# Minibinder variants against a DUF3861 family protein

Target, a DUF3861 family protein: MQKRSNKYYLTLSLKEYANGDTEPAKELGIEFDNHDEIFGIIQRIKDKNIFENPYEATQFALGLKLFSEIKLKHRNNPLFDELNEVFPVFMKKLKSL

Starting binder: GSMELVDLFNQADEELKASGLPEEEKDYFAYEARSVLWGGLSDEHPGETEAQQIERIKRLIADLRRAAA

Here is the predicted structure of the unmutated complex.
Amino acid sequence: MQKRSNKYYLTLSLKEYANGDTEPAKELGIEFDNHDEIFGIIQRIKDKNIFENPYEATQFALGLKLFSEIKLKHRNNPLFDELNEVFPVFMKKLKSL
Amino acid sequence: GSMELVDLFNQADEELKASGLPEEEKDYFAYEARSVLWGGLSDEHPGETEAQQIERIKRLIADLRRAAA
Repeated sequence: MQKRSNKYYLTLSLKEYANGDTEPAKELGIEFDNHDEIFGIIQRIKDKNIFENPYEATQFALGLKLFSEIKLKHRNNPLFDELNEVFPVFMKKLKSL
Repeated sequence: GSMELVDLFNQADEELKASGLPEEEKDYFAYEARSVLWGGLSDEHPGETEAQQIERIKRLIADLRRAAA
């Protein structure tokens, strides 16, 4: 049973290869739903000021939210067993910073 | 810090796994339990304190037990 969700579109573009090349161009777009308003979460994590810069905070918050949602949907997959055990401790620590 | 919130979350998870509830109801409770972890960061529960999170997870466990009875 899924609660009402926000609908998102996320794009990723490869800007420059490690060797400096800009070709071939690579892009992807994904659509996904999430119960949370993710921009508010990003801002609150930025406000903790615990990373080197706001781009790191944004990257961390977005990655964490997307990962945790998929982990929740597949909570019975044994791939996540160890992470499911420790994730509440991690989130508590993050929130206390 | 206190481990009470983590212990309650793990208790909810174990009781949910052991329940005979239909998968749709399990998904609902799993989602609600995970929303406690985002309390204080999410717009739904902005500024939620640990004490409030503990209270919310306790209510969820009570609701889970009633549904599984």

All structures, and the effect of every substitution, were predicted by computation rather than measured.

## 1. Lys26→Leu/Tyr31→Arg/Glu32→Arg

In binder helix 2, Tyr31 hydrogen-bonded to target His35 and lay against Leu72, while Lys26 and Glu32 grazed target Arg75 and Lys3, respectively. The candidate ranked about level with the starting design, which remained the current lead. Arg31 still touched target His35 and formed a salt bridge with Glu69, perhaps offsetting the lost hydrogen bond and ring packing.

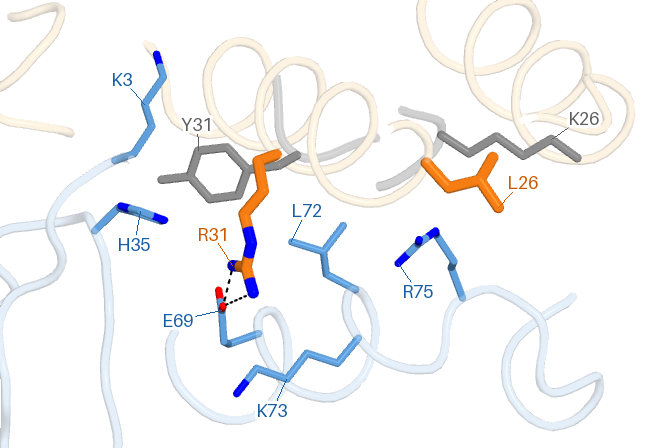
Tyr31→Arg and Lys26→Leu, with old side chains in gray, new ones in orange, and target residues including His35, Glu69 and Arg75 in blue. The close-ups each come from a single predicted structure, whose polar contacts are dashed; the description keeps to bonds found in a majority of the models.

## 2. Leu41→His

Leu41, in the binder loop after helix 2, rested against target Lys95 and made a backbone hydrogen bond to target Arg44. Predicted affinity was lower with histidine. The binder could not be placed reliably, so its new contacts were unknown. A polar ring may suit the aliphatic stretch of a lysine less well than leucine does.

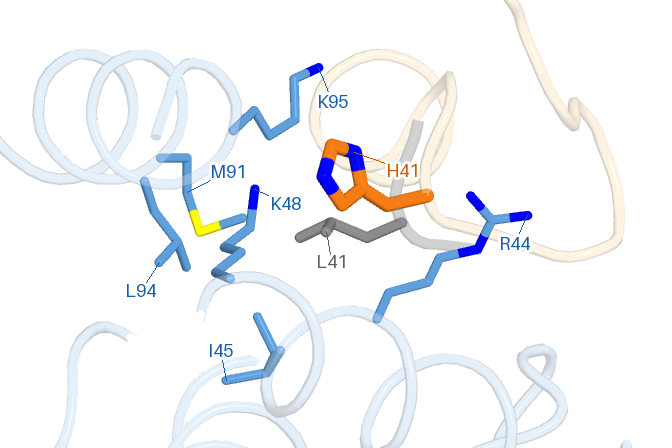
Leu41→His beside target Arg44, Leu94 and Lys95.

## 3. Tyr28→Glu

Tyr28 in binder helix 2 touched Met1 at the target's N-terminus. Replacing it left the ranking essentially unchanged. Glu28 kept that contact and binder Glu32 joined it, while binder Glu44 lost its hydrogen bond to target His35. The aromatic ring appeared dispensable here.

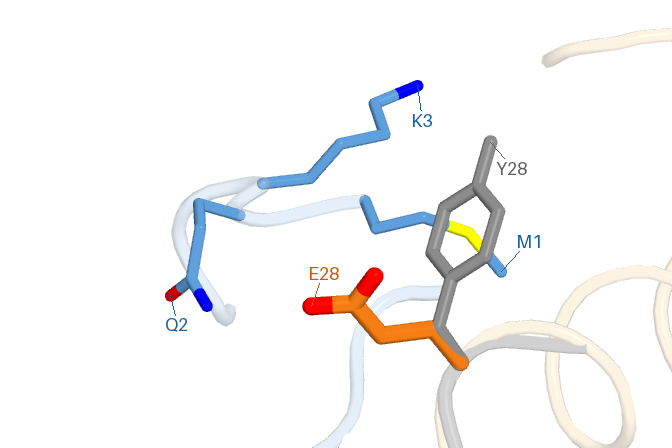
Tyr28→Glu with target Met1, Gln2 and Lys3.

## 4. Val6→Ala/Glu50→Arg

Val6 in binder helix 1 sat against target Pro88 and Val89, and Glu50 in helix 3 formed a salt bridge with target Lys92. The pair produced a large predicted loss, with no dependable pose. Alanine offers less nonpolar surface, and arginine could repel the lysine, but the two effects could not be separated.

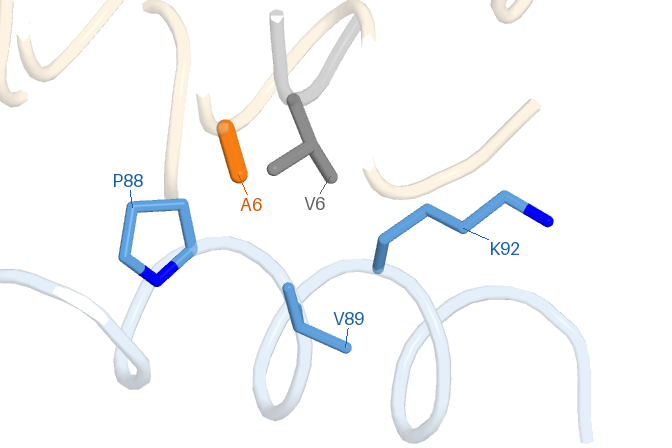
Val6→Ala near target Pro88, Val89 and Lys92.

## 5. Glu23→Asp/Glu50→Gln/Gln53→Glu

Glu23 in binder helix 2 brushed target Arg75 and Asn76. In helix 3, Glu50 paired with target Lys92 and Gln53 hydrogen-bonded to target Lys95. The modelled interaction was about as strong as before. Asp23 had no lasting contact and Gln50 hardly reached Lys92, but Glu53 formed a salt bridge with Lys95. One charge pair may have compensated for the other.

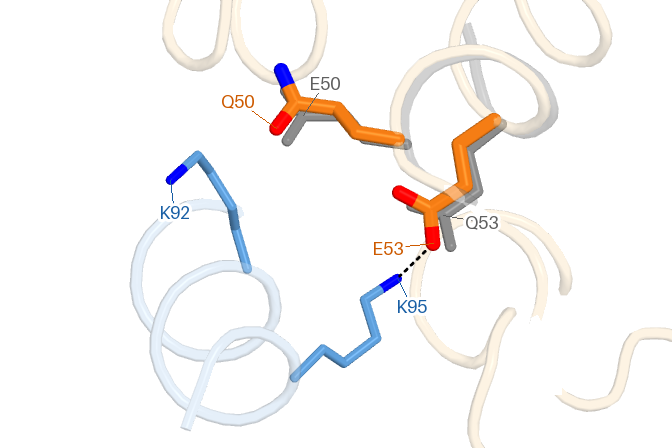
Gln53→Glu and Glu50→Gln with target Lys92 and Lys95.

## 6. Arg34→His

Arg34 in binder helix 2 leaned on target Leu72. The histidine candidate ranked higher and became the current lead. His34 contacted both Ser68 and Leu72 of the target, although binder Glu44 lost its hydrogen bond to target His35. A compact, mostly neutral ring probably fitted this helical surface better than a long, positively charged side chain.

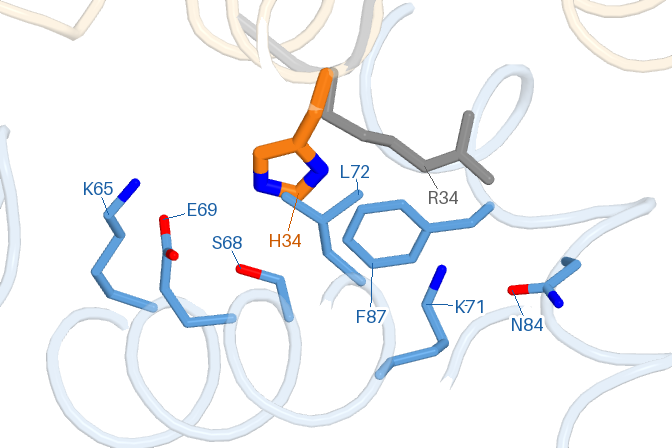
Arg34→His among target Lys65, Ser68, Glu69 and Leu72.

## 7. Lys26→Trp/Trp38→Tyr

In binder helix 2, Lys26 just reached target Arg75, whereas Trp38 nestled against target Ile41, Leu64, Lys65 and Met91. Predicted affinity was far lower than for the current lead.

Tyr38 hydrogen-bonded to target Ser68 but no longer reached Ile41. Trp26 lay against target Arg75, which lost its salt bridge with binder Asp27, and the hydrogen bond from binder Tyr31 to target His35 also disappeared. The smaller ring at 38 may have underfilled a largely hydrophobic site, though Trp26 could have contributed.

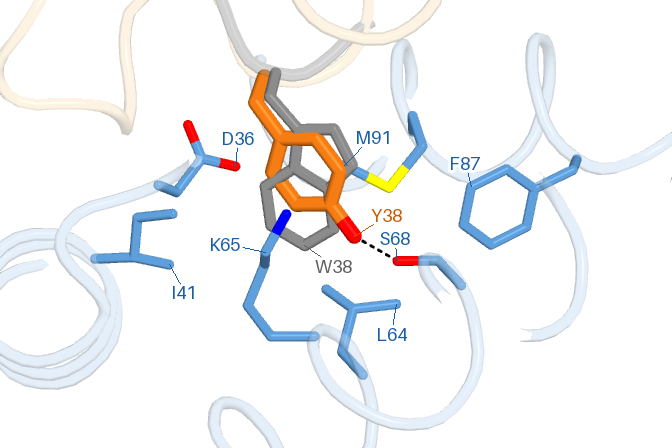
Trp38→Tyr with target Ile41, Leu64, Lys65, Ser68 and Met91.

## 8. Val6→Phe/Leu41→Val/Asp43→Asn

Binder Val6 contacted target Pro88 and Val89. In the loop, Leu41 met target Arg44 and Lys95, and Asp43 formed a salt bridge with Arg44 while lying near the like-charged target Glu37. This candidate ranked far lower, and its placement was uncertain. Crowding at 6, shorter reach at 41 and the missing charge at 43 were all possible causes.

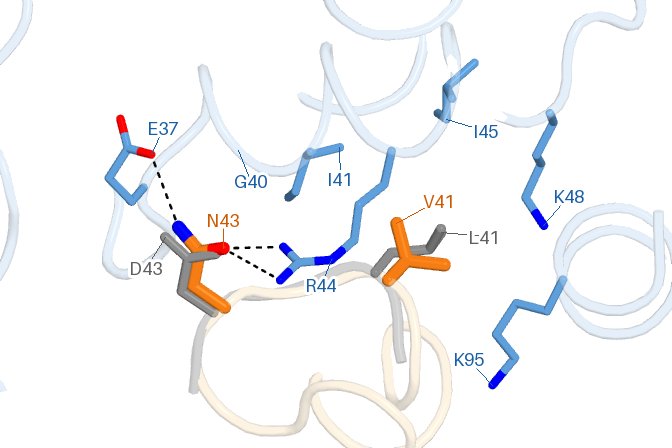
Leu41→Val and Asp43→Asn near target Glu37, Arg44 and Lys95.

## 9. Val6→Met/Phe9→Leu/Asn10→Val

Along binder helix 1, Val6 touched target Pro88 and Val89, Phe9 covered Pro88, and Asn10 skimmed Glu85 and Pro88. The modelled interaction became much weaker. No trustworthy pose emerged, so contacts could not explain the loss, and no single substitution could be blamed.

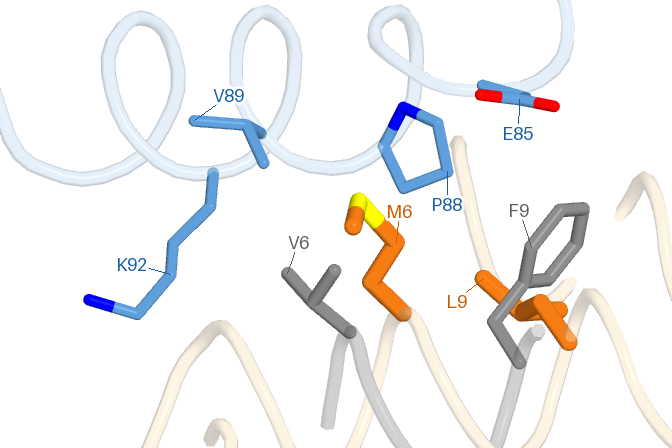
Val6→Met and Phe9→Leu beside target Glu85, Pro88 and Val89.

## 10. Asn10→Tyr

Binder Asn10 made only glancing contact with target Glu85 and Pro88. Tyrosine brought no clear predicted gain or loss and was not kept. It lay along Glu85 and hydrogen-bonded to that residue's backbone. Such a bond may do little more than replace one made with water.

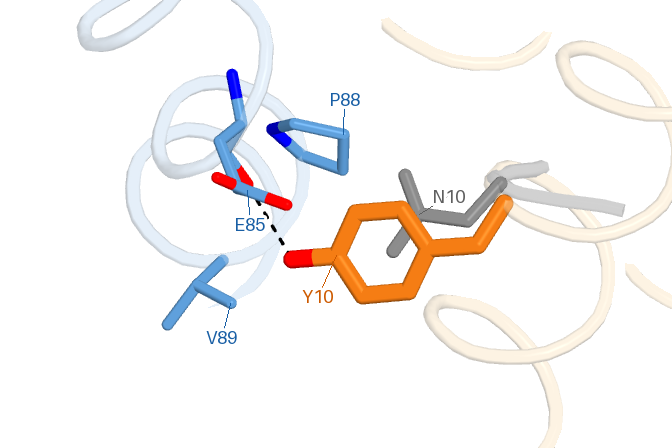
Asn10→Tyr with target Glu85, Pro88 and Val89.

## 11. Asp27→Glu/Leu37→Glu/Glu50→Gly

Binder Asp27 and Glu50 formed salt bridges with target Arg75 and Lys92, respectively. Leu37, late in helix 2, touched target Phe87, Pro88 and Met91, and its backbone hydrogen-bonded to target Lys95. The result was a large predicted loss.

Both salt bridges vanished, and target Arg75 paired with binder Asp13 instead. Binder Glu37 kept the leucine's partners except Pro88. Losing the original charge pairs, or loosening helix 3 with glycine, might have caused the drop, but no substitution was isolated.

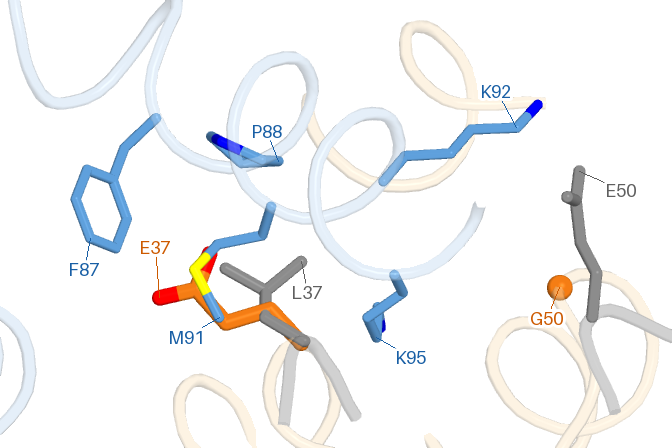
Leu37→Glu and Glu50→Gly near target Phe87, Met91, Lys92 and Lys95.

## 12. Asp27→Trp

Asp27 in binder helix 2 was paired with target Arg75. With tryptophan there, predicted affinity hardly moved. Trp27 settled against target Leu72 and Lys73, while hydrogen bonds from binder Ser2 and Tyr31 to the target were lost. The new packing may have made up for the missing polar contacts.

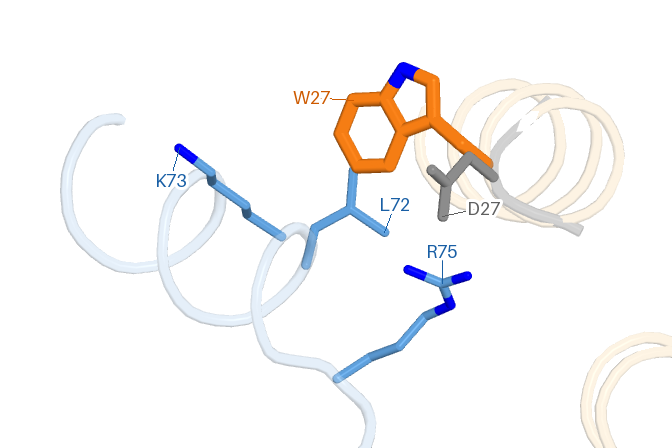
Asp27→Trp beside target Leu72, Lys73 and Arg75.

## 13. Val6→Tyr/Phe9→Ile

Binder Val6 and Phe9 both rested on target Pro88, with Val6 also reaching Val89. The candidate ranked far below the current lead. Tyr6 moved to target Asn84 and Glu85, Ile9 had no stable partner, and target Arg75 switched from binder Asp27 to Asp13. The shifted pose suggested that a bulky ring at 6, a β-branched residue at 9, or both, disrupted the fit around the proline.

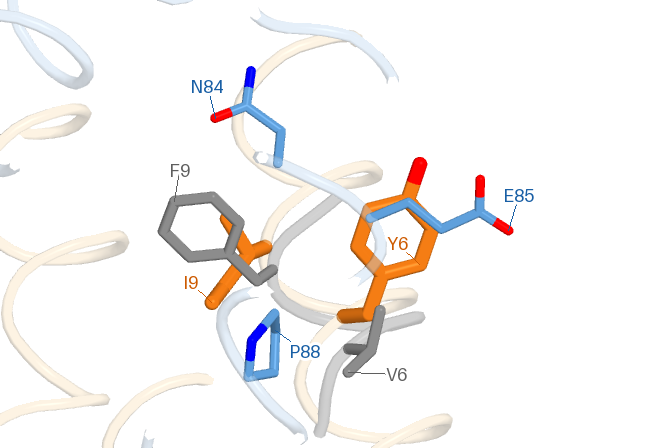
Val6→Tyr and Phe9→Ile with target Asn84, Glu85 and Pro88, the old binder overlaid on the new pose.

## 14. Asp27→Gly/Ala30→Gly/Glu32→Asp

In helix 2 of the current lead, Asp27 and Ala30 contacted target Arg75, and Glu32 formed a salt bridge with target Lys3. Predicted affinity fell sharply. The glycines made only faint contacts, Asp32 made no persistent one, and binder Glu44 also lost a salt bridge with Lys3. Besides removing contacts, two glycines so close together may have destabilized the helix.

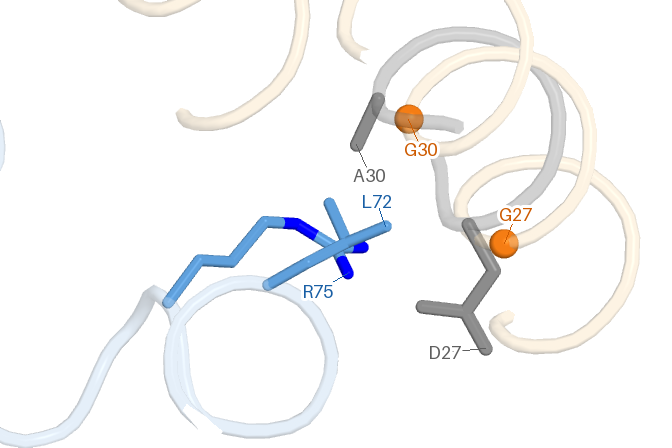
Ala30→Gly and Asp27→Gly near target Leu72 and Arg75.

## 15. Trp38→Tyr/Leu41→His/Glu50→His

Binder Trp38 occupied the site formed by target Ile41, Leu64, Lys65 and Met91. Binder Leu41 met target Arg44 and Lys95, and Glu50 paired with target Lys92. The modelled interaction was far weaker, and the pose was too uncertain to interpret. His41 had already been unfavorable alone, and a smaller ring at 38 or the lost charge at 50 may have added to the cost.

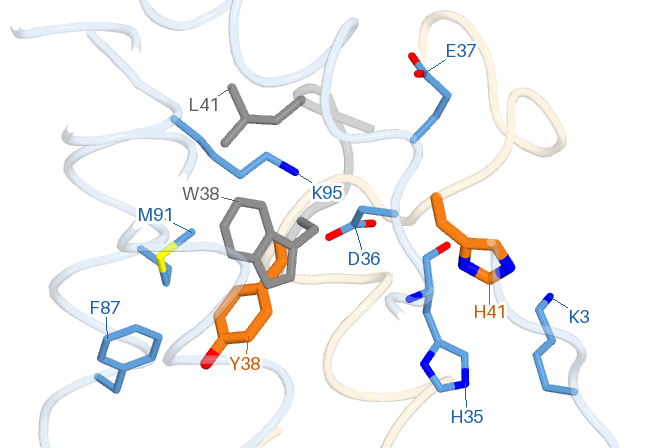
Trp38→Tyr and Leu41→His with target His35, Phe87, Met91 and Lys95.

## 16. Asp13→Gln/Leu37→Glu

Asp13 in binder helix 1 had no regular partner, while Leu37 lay against target Phe87, Pro88 and Met91. Together the substitutions gave a predicted gain, and this candidate became the current lead.

Gln13 touched target Asn84 and hydrogen-bonded to its backbone. Binder Glu37 retained contact with Phe87 and Met91, presumably through its methylene groups, along with the backbone bond to target Lys95. New hydrogen bonds linked binder His34 to target Lys65 and Glu69, and binder Glu23 to target Asn76. This wider polar network may explain the gain. Glu37 had also appeared in the much lower-ranked candidate 11, so its own contribution remained unclear.

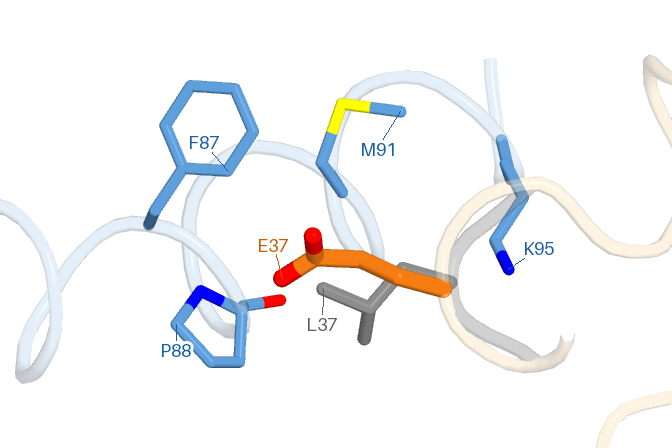
Leu37→Glu among target Phe87, Pro88, Met91 and Lys95.

## 17. Asn10→Arg

Binder Asn10 now lightly touched target Asn84 and Glu85. The arginine candidate ranked about the same as the current lead and did not replace it. Arg10 hydrogen-bonded to the backbone of Glu85, while binder Ser2 lost its backbone bond to target Lys92. As with tyrosine, reaching Glu85 seemed insufficient on its own.

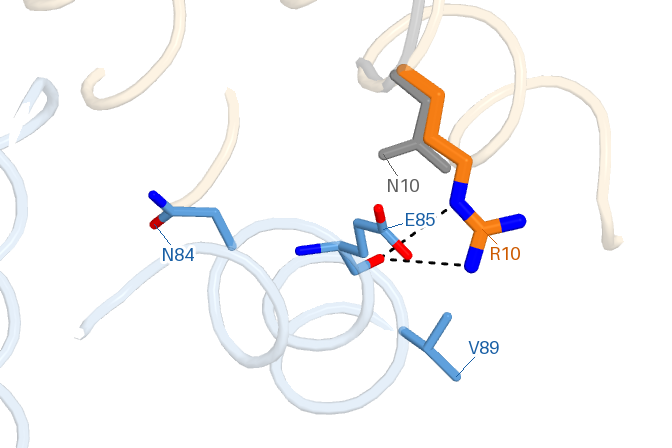
Asn10→Arg beside target Asn84, Glu85 and Val89.

## 18. Phe9→Leu/Asn10→Arg/Ser42→Asn

Binder Phe9 sat on target Pro88, Asn10 grazed target Asn84 and Glu85, and Ser42 in the loop brushed target Asp36, Ile41 and Arg44. The modelled interaction grew stronger, and all three substitutions entered the current lead.

Leu9 stayed on Pro88, Arg10 lay along Glu85 and bonded to its backbone, and Asn42 remained peripheral. Binder Val6 gained contact with target Lys92, and Leu41 with target Leu94, although hydrogen bonds from His34 to target Glu69 and from Trp38 to target Ser68 were lost. Since Arg10 alone had been neutral, the gain probably needed Leu9, Asn42 or the combination, perhaps through closer seating of the binder.

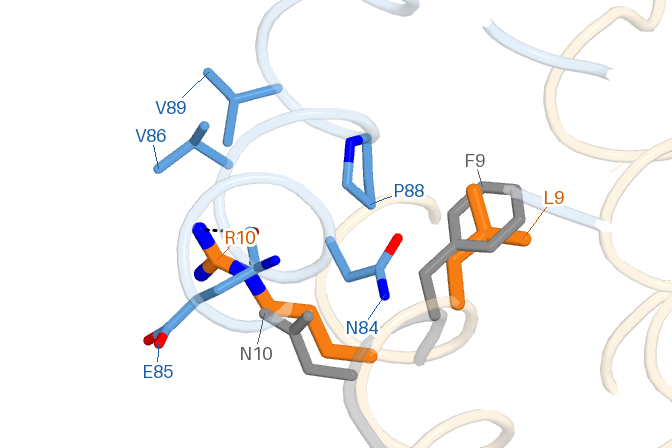
Asn10→Arg and Phe9→Leu with target Asn84, Glu85 and Pro88.

## The final design

Candidate 18 was the best overall and ranked far higher than the starting design. It carried Phe9→Leu/Asn10→Arg/Asp13→Gln/Arg34→His/Leu37→Glu/Ser42→Asn, and its interface was predicted with confidence.

Final binder: GSMELVDLLRQAQEELKASGLPEEEKDYFAYEAHSVEWGGLNDEHPGETEAQQIERIKRLIADLRRAAA

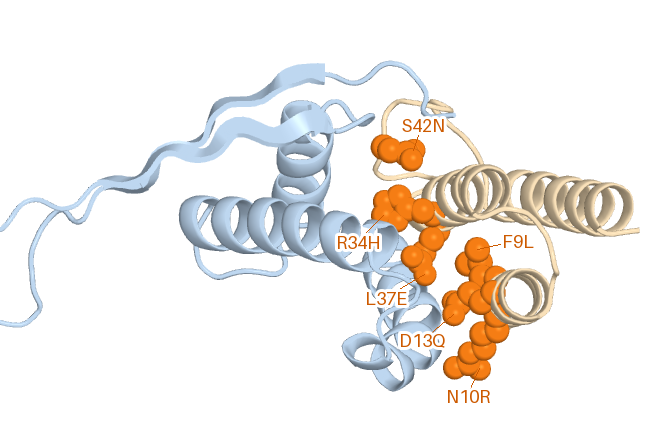
The whole final complex, with the target in pale blue, the binder in pale orange, and side chains that differ from the start as orange spheres.

## What the predictions favored

The predictions favored nonpolar side chains at three sites. Binder Trp38 covered target Ile41, Leu64 and Met91; binder Leu41 lay against target Leu94 and Lys95; and binder Val6, with leucine or phenylalanine at 9, fitted around target Pro88. Every candidate that replaced Val6, Trp38 or Leu41 ranked lower, although only Leu41 was changed alone.

Around these sites, the preferred contacts were largely polar. Histidine at binder position 34, facing target Lys65, Ser68 and Leu72, was the only substitution to give a predicted gain by itself. Binder Arg10 and Gln13 donated hydrogen bonds to the target backbone, but they, like binder Glu37, were favored only in combinations. Acidic binder residues met the target's basic ones: Glu23 and Asp27 at Arg75, Asp43 at Arg44, and Glu50 at Lys92. Target Lys95 was held by binder Gln53 and the backbone of residues 36, 37 and 39, which argued for preserving the shape of the end of helix 2.

Binder positions 10, 27 and 28 each tolerated a very different side chain. The changes to avoid, judged mostly from combined substitutions, were resizing Val6, shrinking Trp38, putting histidine or valine at 41, introducing glycine into the helices, and removing the charge at 50 without supplying another acid nearby.